# Nanobody binder to the gliding motility-associated C-terminal domain-containing protein of Owenweeksia hongkongensis

This site poses a mixed chemical problem. Exposed aromatic rings on the target's strands want greasy or aromatic partners, an acidic loop wants positive charge and hydrogen bonds, and a small, glycine-rich strand edge offers mostly backbone. One nanobody face has to serve all three. The structures and binding changes described here are computed; none is measured in the lab.

Target sequence: MTRILSFLFLVTALVSCIEAKDSTVAPYGIFIPNAFSPNGDGVNDILKPVFPPSTPPLQSYNFEIYDGDLIQVFNTTDTSKAWDGKSSNGKTLPEATYYFNLNGEYVTGEKYEVSGGIALMRP

Starting nanobody: DVQLQESGGGLVQAGGSLRLSCAASGSGSFFLLVGWWRQAPGKEREFVARIENGGTKSLADSVKGRFTISIDSAENTLALQMNRLKPEDTAVYYCFALGRRMYWGQGTQVTVSS

Computed backbone of the complex, before any changes:
């Protein structure tokens, strides 16, 4: 059996044992779907973040999508705009894993930032 | 939060080798992607190598066959072995990790003299 560490093991092994205190940071679970299939059938054709109903109103909002080389392929500051799997200039993007960053500020002055992966599927 | 620290950069003659290392410290988190990007003077930052969730490794075409990305379990670091270095490999090399946020190291200079 090889000693090749999985990405999950790397994540665990690279993280310091020094844990930031489990703060009472609000359980703001901003949700970004981790997959979608923009094939025009009206189902899962777009992707955008979902903020919990309990969050304060937003003062700013920046949603960015990157390919695996971290080239930005889409961005918006408009909370009503969703990603349809196309680049900013309208080119259809291939099936792959993409990466997002969502950042901004609530009207309270509190900042938010979350990143993750998105599987773009083209069945 | 997470801090990334690169080491192992320096000056080397063309054809030589260097090994870069990246250590992470800070709050606990899973990383979905870790890797190396580089930026030469006057150019945009470009992909060099990555390891994705599940262990899949990818390298830029310009470095395939010369560079190897790995996790050093003994040192608990992300490593980039760079062999047969060319002057066009001269750049600042950045460690990157994607977890709850996108984390970048401060960079380490690699200079390849002809």
């Amino acid at each position: 059996m090889t000693r090749i560490l999985s990405f999950l093991f790397l994540v665990t092994a690279l993280v310091s044992c020094i844990e930031a205190k489990d703060s009472t940071v609000a359980p703001y679970g901003i949700f970004i779907p981790n997959a979608f299939s923009p094939n025009g059938d009206g189902v899962n054709d777009i992707l955008k973040p979902v903020f919990p109903p309990s969050t304060p109103p937003l003062q700013s909002y920046n949603f960015e999508i990157y390919d695996g080389d971290l080239i930005q392929v889409f961005n918006t500051t408009d909370t009503s705009k969703a990603w349809d799997g196309k680049s900013s200039n309208g080119k259809t993007l291939p099936e792959a894993t993409y990466y997002f960053n969502l950042n901004g500020e609530y009207v309270t002055g509190e900042k938010y930032e979350v990143s993750g992966g998105i599987a773009l599927m083209r069945p | 939060d997470v801090q990334l620290q690169e080491s192992g950069g320096g000056l080397v003659q063309a054809g030589g080798s260097l090994r870069l290392s990246c250590a992470a410290s800070g709050s606990g988190s899973f990383f979905l992607l870790v890797g190396w990007w580089r930026q030469a003077p006057g150019k945009e930052r470009e992909f060099v190598a990555r390891i994705e969730n599940g262990g899949t490794k990818s390298l830029a075409d310009s470095v395939k066959g010369r560079f190897t990305i790995s996790i050093d379990s003994a040192e608990n670091t992300l490593a980039l072995q760079m062999n047969r270095l060319k002057p066009e490999d001269t750049a600042v090399y950045y460690c990157f990790a994607l977890g709850r946020r996108m984390y970048w190291g401060q960079g380490t200079q690699v200079t390849v003299s002809s």

Numbering is sequential along each chain, not a standard antibody scheme. The target's rings are Y66, Y99 and F100, its acidic loop is G68-D69-L70, and its small edge is S115-G116-G117, next to E113. In the starting design, binder L33 and L98 cover Y99, M102 sits by Y66 and N101, and R50 and W37 hold the loop. This design is the first reference.

## Round 1: S27V, L32H, M102S

Following S to V at position 27, L to H at 32 and M to S at 102, this binder is predicted to bind the target far less tightly. In the reference, L32 (CDR1) rests on the target's G116 and M102 (CDR3) covers Y66 and N101, while S27 has no steady contact. The model finds no reliable pose for the variant. Losing greasy surface at 32 and 102 probably hurts, though the three swaps can't be separated. The reference stays.

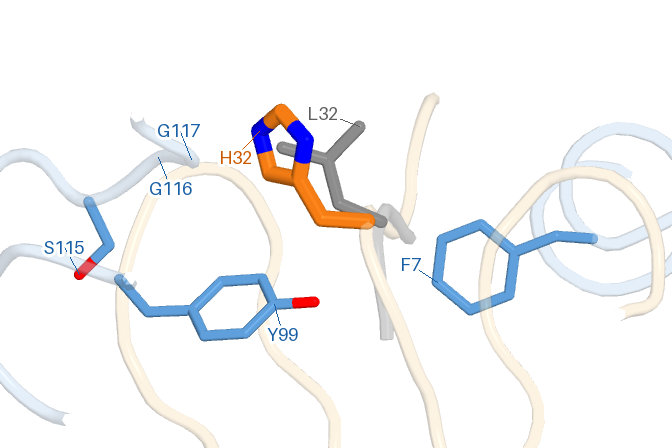
L32H, old side chain gray, new one orange and target residues blue, including Y99, S115 and G116, with the variant laid onto the earlier pose. Dashes in these pictures mark polar contacts in a single prediction; some don't hold up in repeat predictions, and the text doesn't count them.

## Round 2: F30L, L32R, L33T

Carrying F to L at position 30, L to R at 32 and L to T at 33, the complex with the target appears far less stable than the reference in the model. All three sit in CDR1. L32 touches the target's G116 and L33 covers Y99; F30 has no steady contact. The variant's placement is too uncertain to read new contacts. A likely factor is polar chemistry replacing two greasy contacts, but the blame can't be divided. The reference is unchanged.

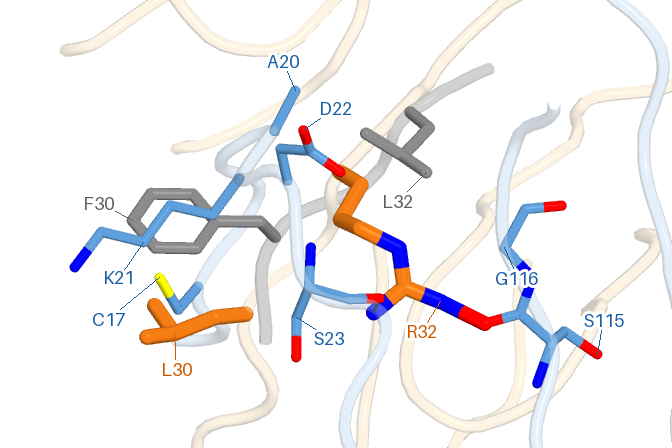
L32R and F30L, with target residues including D22, S115 and G116.

## Round 3: F96G

Under the F to G variant at position 96, interaction with the target is predicted to be strongly disfavoured. F96, in CDR3, lies against L70 in the target's acidic loop. Glycine has no side chain to offer L70, which probably explains why the model can't place the binder with confidence. The reference keeps F96.

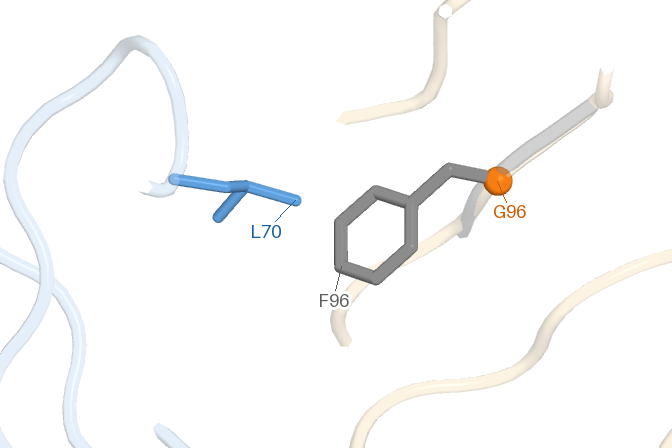
F96G beside the target's L70, with the variant laid onto the earlier pose.

## Round 4: E52D, F96M, L98F

Note re E to D at position 52, F to M at 96 and L to F at 98: together they are predicted to weaken affinity for the target greatly. In the reference, E52 (CDR2) only grazes the target's Y99, F96 meets L70, and L98 (CDR3) covers Y99, S115 and G116. No trustworthy pose emerges. The bulkier ring at 98 may fit poorly, but any of the three could be responsible. None is carried forward.

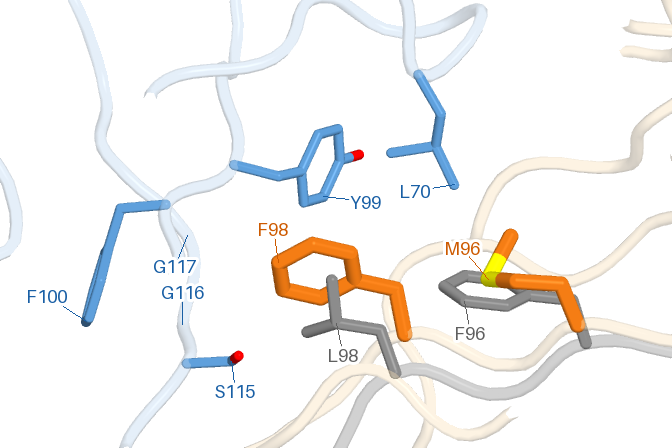
L98F and F96M, with target residues including L70, Y99 and G116.

## Round 5: F96V

Following F to V at position 96, this binder is predicted to bind the target far less tightly. The contact at stake is F96 against the target's L70. Valine is greasy but much smaller than phenylalanine, so it probably covers L70 less well; the modelled pose is unreliable. The reference keeps F96.

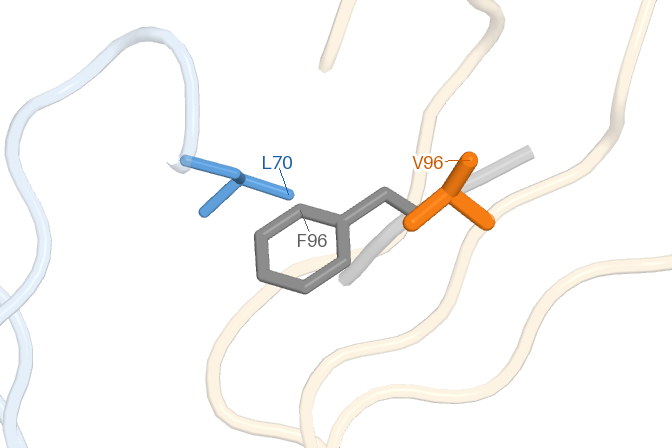
F96V beside the target's L70.

## Round 6: F31I, L33Y, G54S

Carrying F to I at position 31, L to Y at 33 and G to S at 54, the complex with the target appears far less stable than the reference, by prediction. F31 (CDR1) sits on the target's F7 and L14, and L33 on Y99; G54 (CDR2) has no steady partner. The model can't settle the variant's position. Tyrosine's extra bulk at 33 is one possible cause, not an isolated one. The reference stands.

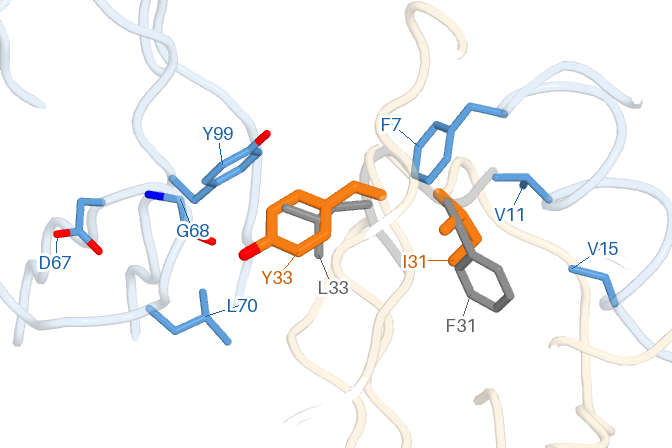
F31I and L33Y, with target residues including F7, L70 and Y99, and the variant laid onto the earlier pose.

## Round 7: G28D, F30Y, R50D

Under the variant with G to D at position 28, F to Y at 30 and R to D at 50, interaction with the target is predicted to be strongly disfavoured. Neither CDR1 position has a steady contact. R50, in CDR2, does: its side chain hydrogen-bonds to the backbone of the target's G68 and forms a salt bridge with D69. Aspartate would set negative charge near negative charge, a plausible reason for the missing confident pose, though the swaps come as a group. All three are dropped.

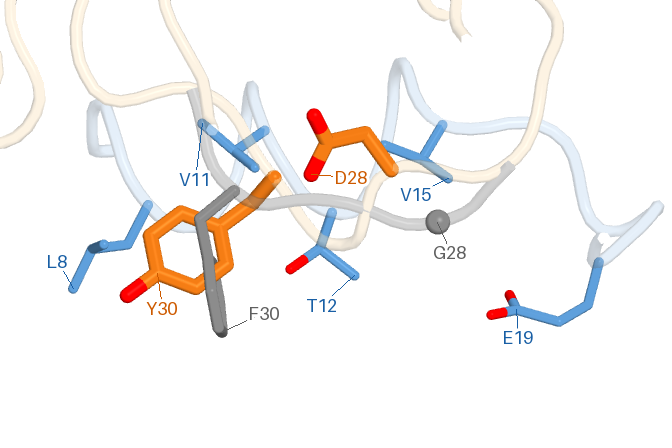
F30Y and G28D, with target residues including L8, V11 and E19, and the variant laid onto the earlier pose.

## Round 8: M102G

Note re M to G at position 102: it is predicted to weaken affinity for the target greatly. M102 covers the target's Y66 and N101 from CDR3. Glycine leaves that patch without a side-chain partner, which probably matters because this is the only swap. The binder's modelled placement can't be trusted. The reference keeps M102.

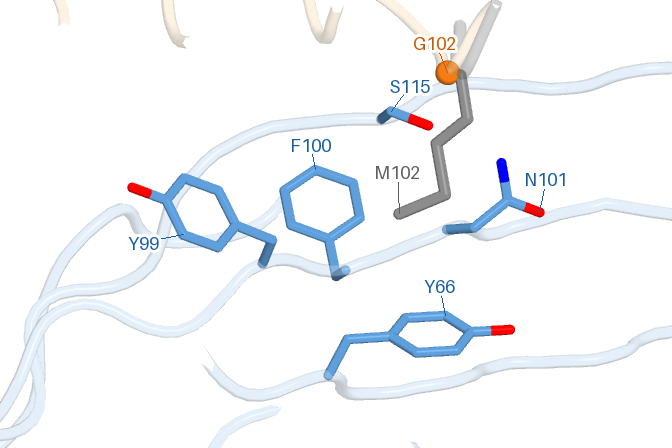
M102G near the target's Y66, N101 and S115, with the variant laid onto the earlier pose.

## Round 9: G26Y, L33D, E52D

Following G to Y at position 26, L to D at 33 and E to D at 52, this binder is predicted to bind the target far less tightly. G26 (CDR1) and E52 make only marginal contact, with the target's S16 and Y99 respectively, whereas L33 sits squarely on Y99. Aspartate puts charge where a greasy side chain meets a ring, a likely but unisolated problem. The pose is unresolved, and the reference remains.

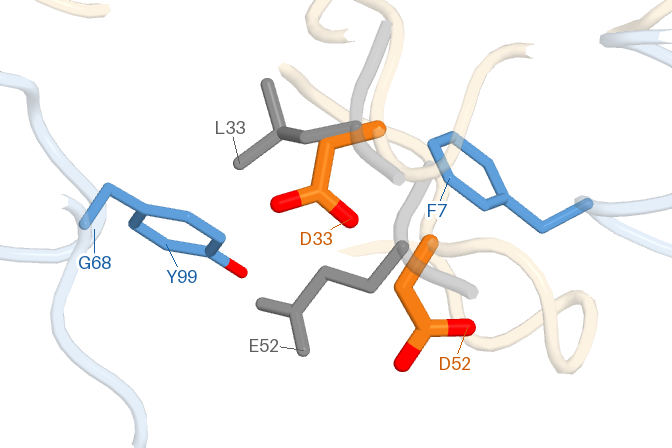
L33D and E52D, with the target's F7, G68 and Y99, and the variant laid onto the earlier pose.

## Round 10: R101G

Carrying R to G at position 101, the complex with the target appears far less stable than the reference in the model. R101, in CDR3, packs against the target's E113 and forms a salt bridge with it. Glycine removes charge and bulk at once, so the swap suggests that the side chain matters without showing which property counts. No dependable pose is found, and R101 stays.

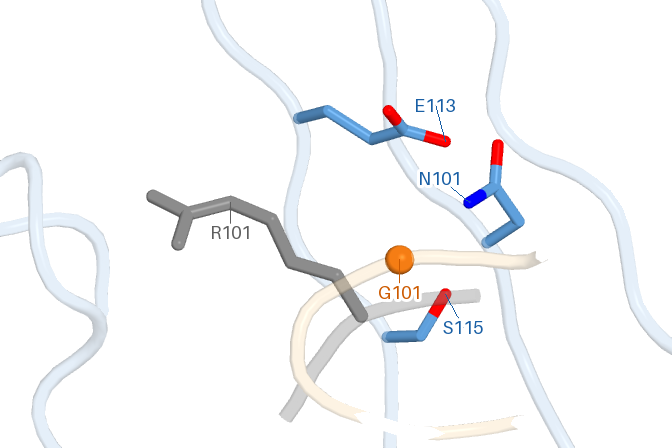
R101G, with the target's N101, E113 and S115.

## Round 11: F30L, V34K, N53S

Under the variant with F to L at position 30, V to K at 34 and N to S at 53, interaction with the target is predicted to be strongly disfavoured. Only V34, in CDR1, has a steady contact in the reference, against the target's F7. Lysine brings charge to that greasy contact, which may be why the model loses confidence in the pose, but the other swaps can't be cleared. The reference is kept.

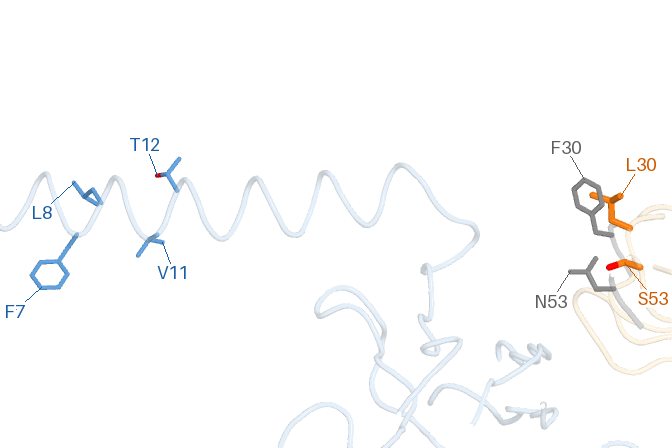
F30L and N53S, with the target's F7, L8, V11 and T12.

## Round 12: G26S, L98K, R100Y

Note re G to S at position 26, L to K at 98 and R to Y at 100: the set is predicted to weaken affinity for the target greatly. L98 covers the target's Y99, S115 and G116. R100, also in CDR3, pairs with S115 backbone to backbone, so its side chain doesn't make that bond; G26 barely reaches S16. Charge at greasy position 98 is a reasonable suspect, not a proven one. With no reliable pose, the reference stays.

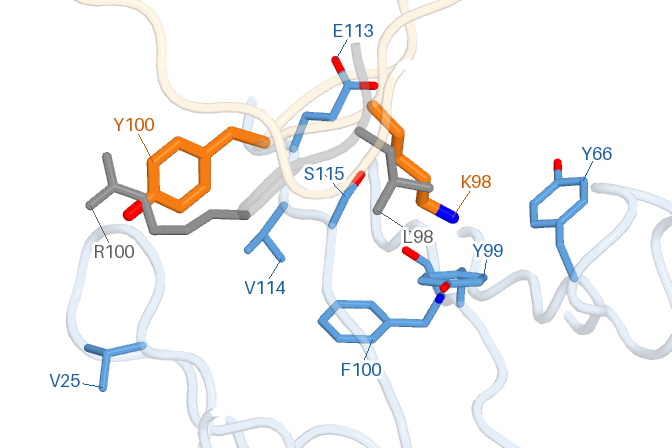
R100Y and L98K, with target residues including Y66, Y99, E113 and S115.

## Round 13: G54W

Following G to W at position 54, this binder is predicted to bind the target far less tightly. G54 lies in CDR2 and has no steady target contact, so the reference contacts don't explain the result. Tryptophan's large size may disturb the surroundings, but the uncertain pose can't confirm it. G54 remains in the reference.

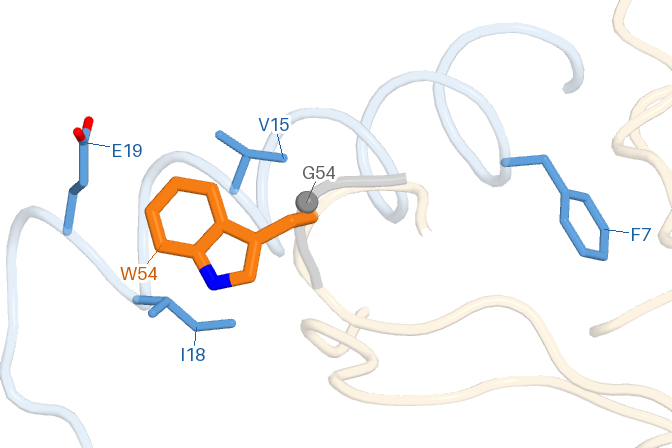
G54W, with the target's F7, V15, I18 and E19.

## Round 14: L33I

Carrying L to I at position 33, the complex with the target appears far less stable than the reference, by prediction. L33 packs on the target's Y99. Isoleucine has the same size and greasiness but a different shape, so shape is the likely issue at this position. The model offers no confident pose. The reference keeps L33.

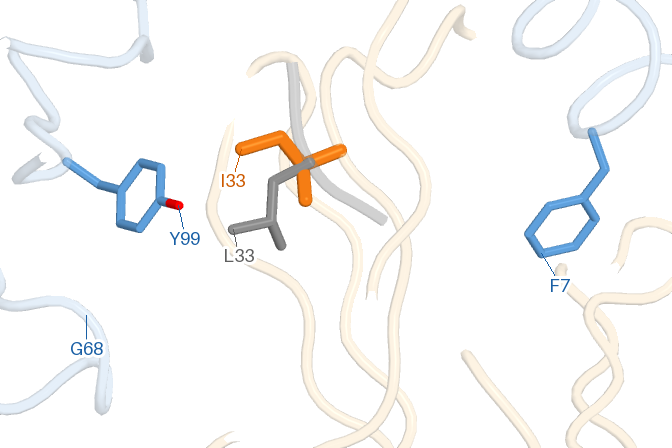
L33I, with the target's F7, G68 and Y99.

## Round 15: L98I

Under the L to I variant at position 98, interaction with the target is predicted to be favoured over the reference. I98 keeps its contact with the target's Y99 but gives up S115 and G116. The pose shifts, E52 gains a hydrogen bond to Y99, and the backbone of M102 gains one to S115. Those new bonds plausibly outweigh the lost packing. I98 is carried into the new reference.

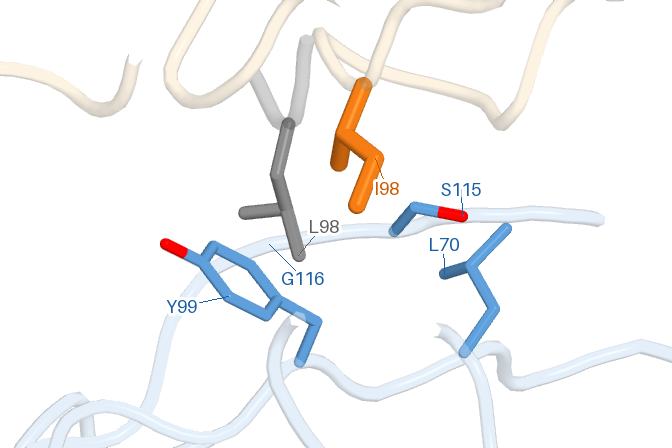
L98I, with the target's L70, Y99, S115 and G116.

## Round 16: F30N, L32Y, M102F

Note re F to N at position 30, L to Y at 32 and M to F at 102: together they are predicted to improve affinity for the target. Y32 touches the target's Y99 as well as G116. F102 covers Y66, F100, N101 and S115, although the backbone hydrogen bond from position 102 to S115 goes. After a shift in pose, E52 also packs on Y99. N30 has no steady contact. More aromatic surface against the target's rings probably helps, though credit can't be split. All three join I98 in the new reference.

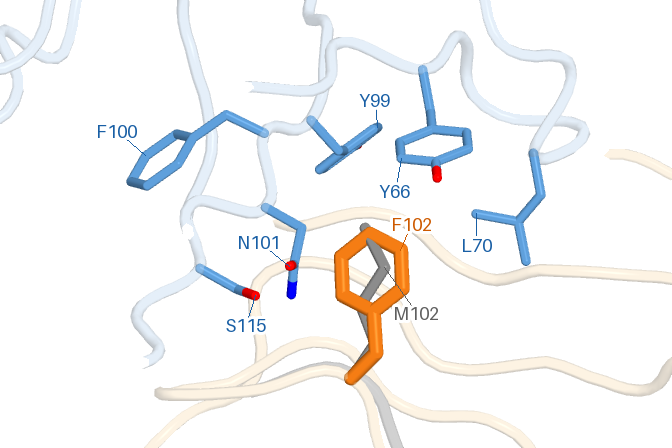
M102F, with target residues including Y66, F100, N101 and S115.

## Round 17: G28I, S29D, G99Y

Following G to I at position 28, S to D at 29 and G to Y at 99, this binder is predicted to bind the target more tightly. The contacts don't say why. Positions 28 and 29, in CDR1, have no steady partner before or after, and binder position 99, in CDR3, only skims the target's S115 and G116 either way. The pose shifts, but no single swap earns the credit. All three are carried into the new reference.

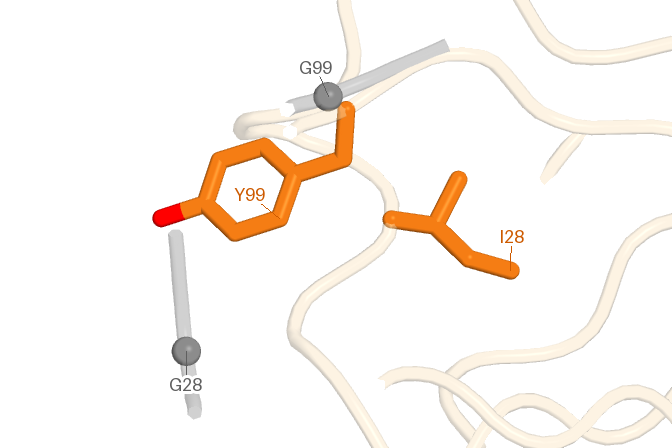
G99Y and G28I, with no target residue close enough to be drawn.

## Round 18: Y32W, R50S, F96I

Carrying Y to W at position 32, R to S at 50 and F to I at 96, the complex with the target appears far less stable than the reference in the model. W32 keeps Y32's contacts with the target's Y99, G116 and G117, and I96 still reaches L70. S50 has no steady contact, so the hydrogen bond to G68 and the salt bridge with D69 vanish. E52 loses Y99, and W104 loses L70. Removing the charge at 50 is the likeliest cause, but it isn't tested alone. The reference stays.

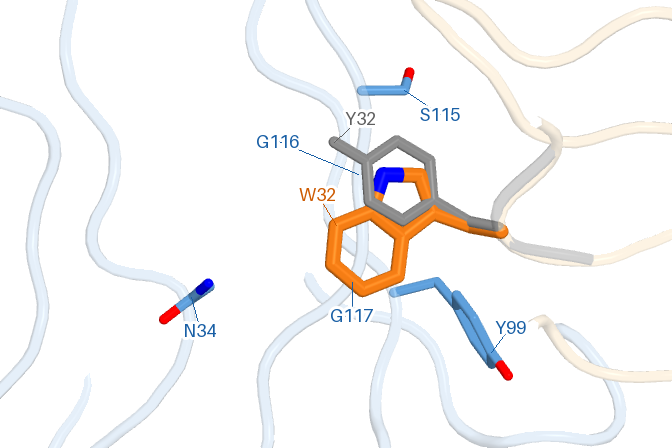
Y32W, with target residues including Y99, G116 and G117, and the old binder laid onto the new pose.

## Round 19: N53G, R100E, R101V

Under the variant with N to G at position 53, R to E at 100 and R to V at 101, interaction with the target is predicted to be about unaffected. E100 keeps the backbone pairing with the target's S115, as a side-chain swap can allow, and V101 still packs on E113. N53 has no steady contact to lose. E52 does lose its contacts with Y99 as the pose shifts, without a clear predicted cost. The swaps aren't carried forward.

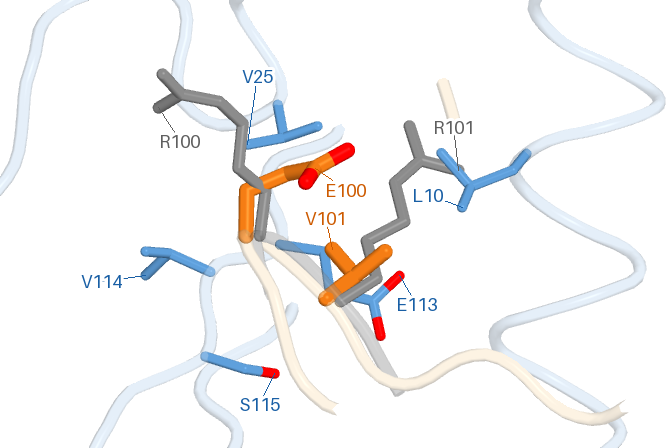
R101V and R100E, with target residues including E113, V114 and S115, and the old binder laid onto the new pose.

## The overall best

The best design is the reference set in round 17. It combines G28I, S29D, F30N, L32Y, L98I, G99Y and M102F, and is predicted to bind far better than the start, with a confident modelled interface.

Final nanobody: DVQLQESGGGLVQAGGSLRLSCAASGSIDNFYLVGWWRQAPGKEREFVARIENGGTKSLADSVKGRFTISIDSAENTLALQMNRLKPEDTAVYYCFAIYRRFYWGQGTQVTVSS

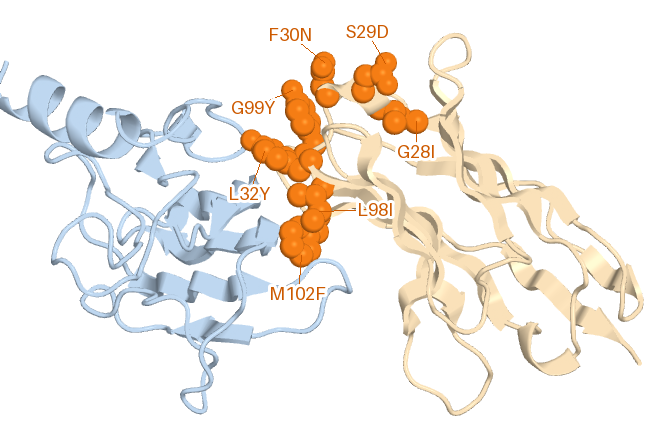
The whole final complex, target pale blue and binder pale orange, with side chains that differ from the start as orange spheres.

## What this target wants from a binder

At the acidic loop, the predictions favor arginine at position 50, which reaches both G68 and D69. Aspartate and serine there both appear in groups that fare far worse, so the case is strong but not isolated. Phenylalanine suits position 96, against L70: glycine and valine each fail alone, while methionine and isoleucine fail only in company. W37 also holds the loop, but is never varied.

Around the target's Y99, position 33 favors leucine; even isoleucine alone is predicted to be much worse. Position 98 favors isoleucine over leucine, while phenylalanine and lysine appear only in losing groups. Near-identical side chains are therefore worth testing separately at each position.

Along the rings and the small edge, position 102 needs a broad, greasy side chain. Glycine alone fails there, and phenylalanine belongs to an improving group. Tyrosine at 32 shares that group, so its own worth is unproven. At 101, glycine fails in the starting design, yet valine in a later group holds level, so some bulk seems useful and the positive charge may be dispensable.

The predictions advise against stripping side chains from these contacts, reversing the charge at 50, or placing tryptophan at 54. The gain from positions 28, 29 and 99 remains unexplained, a reminder that contacts alone don't account for every predicted improvement.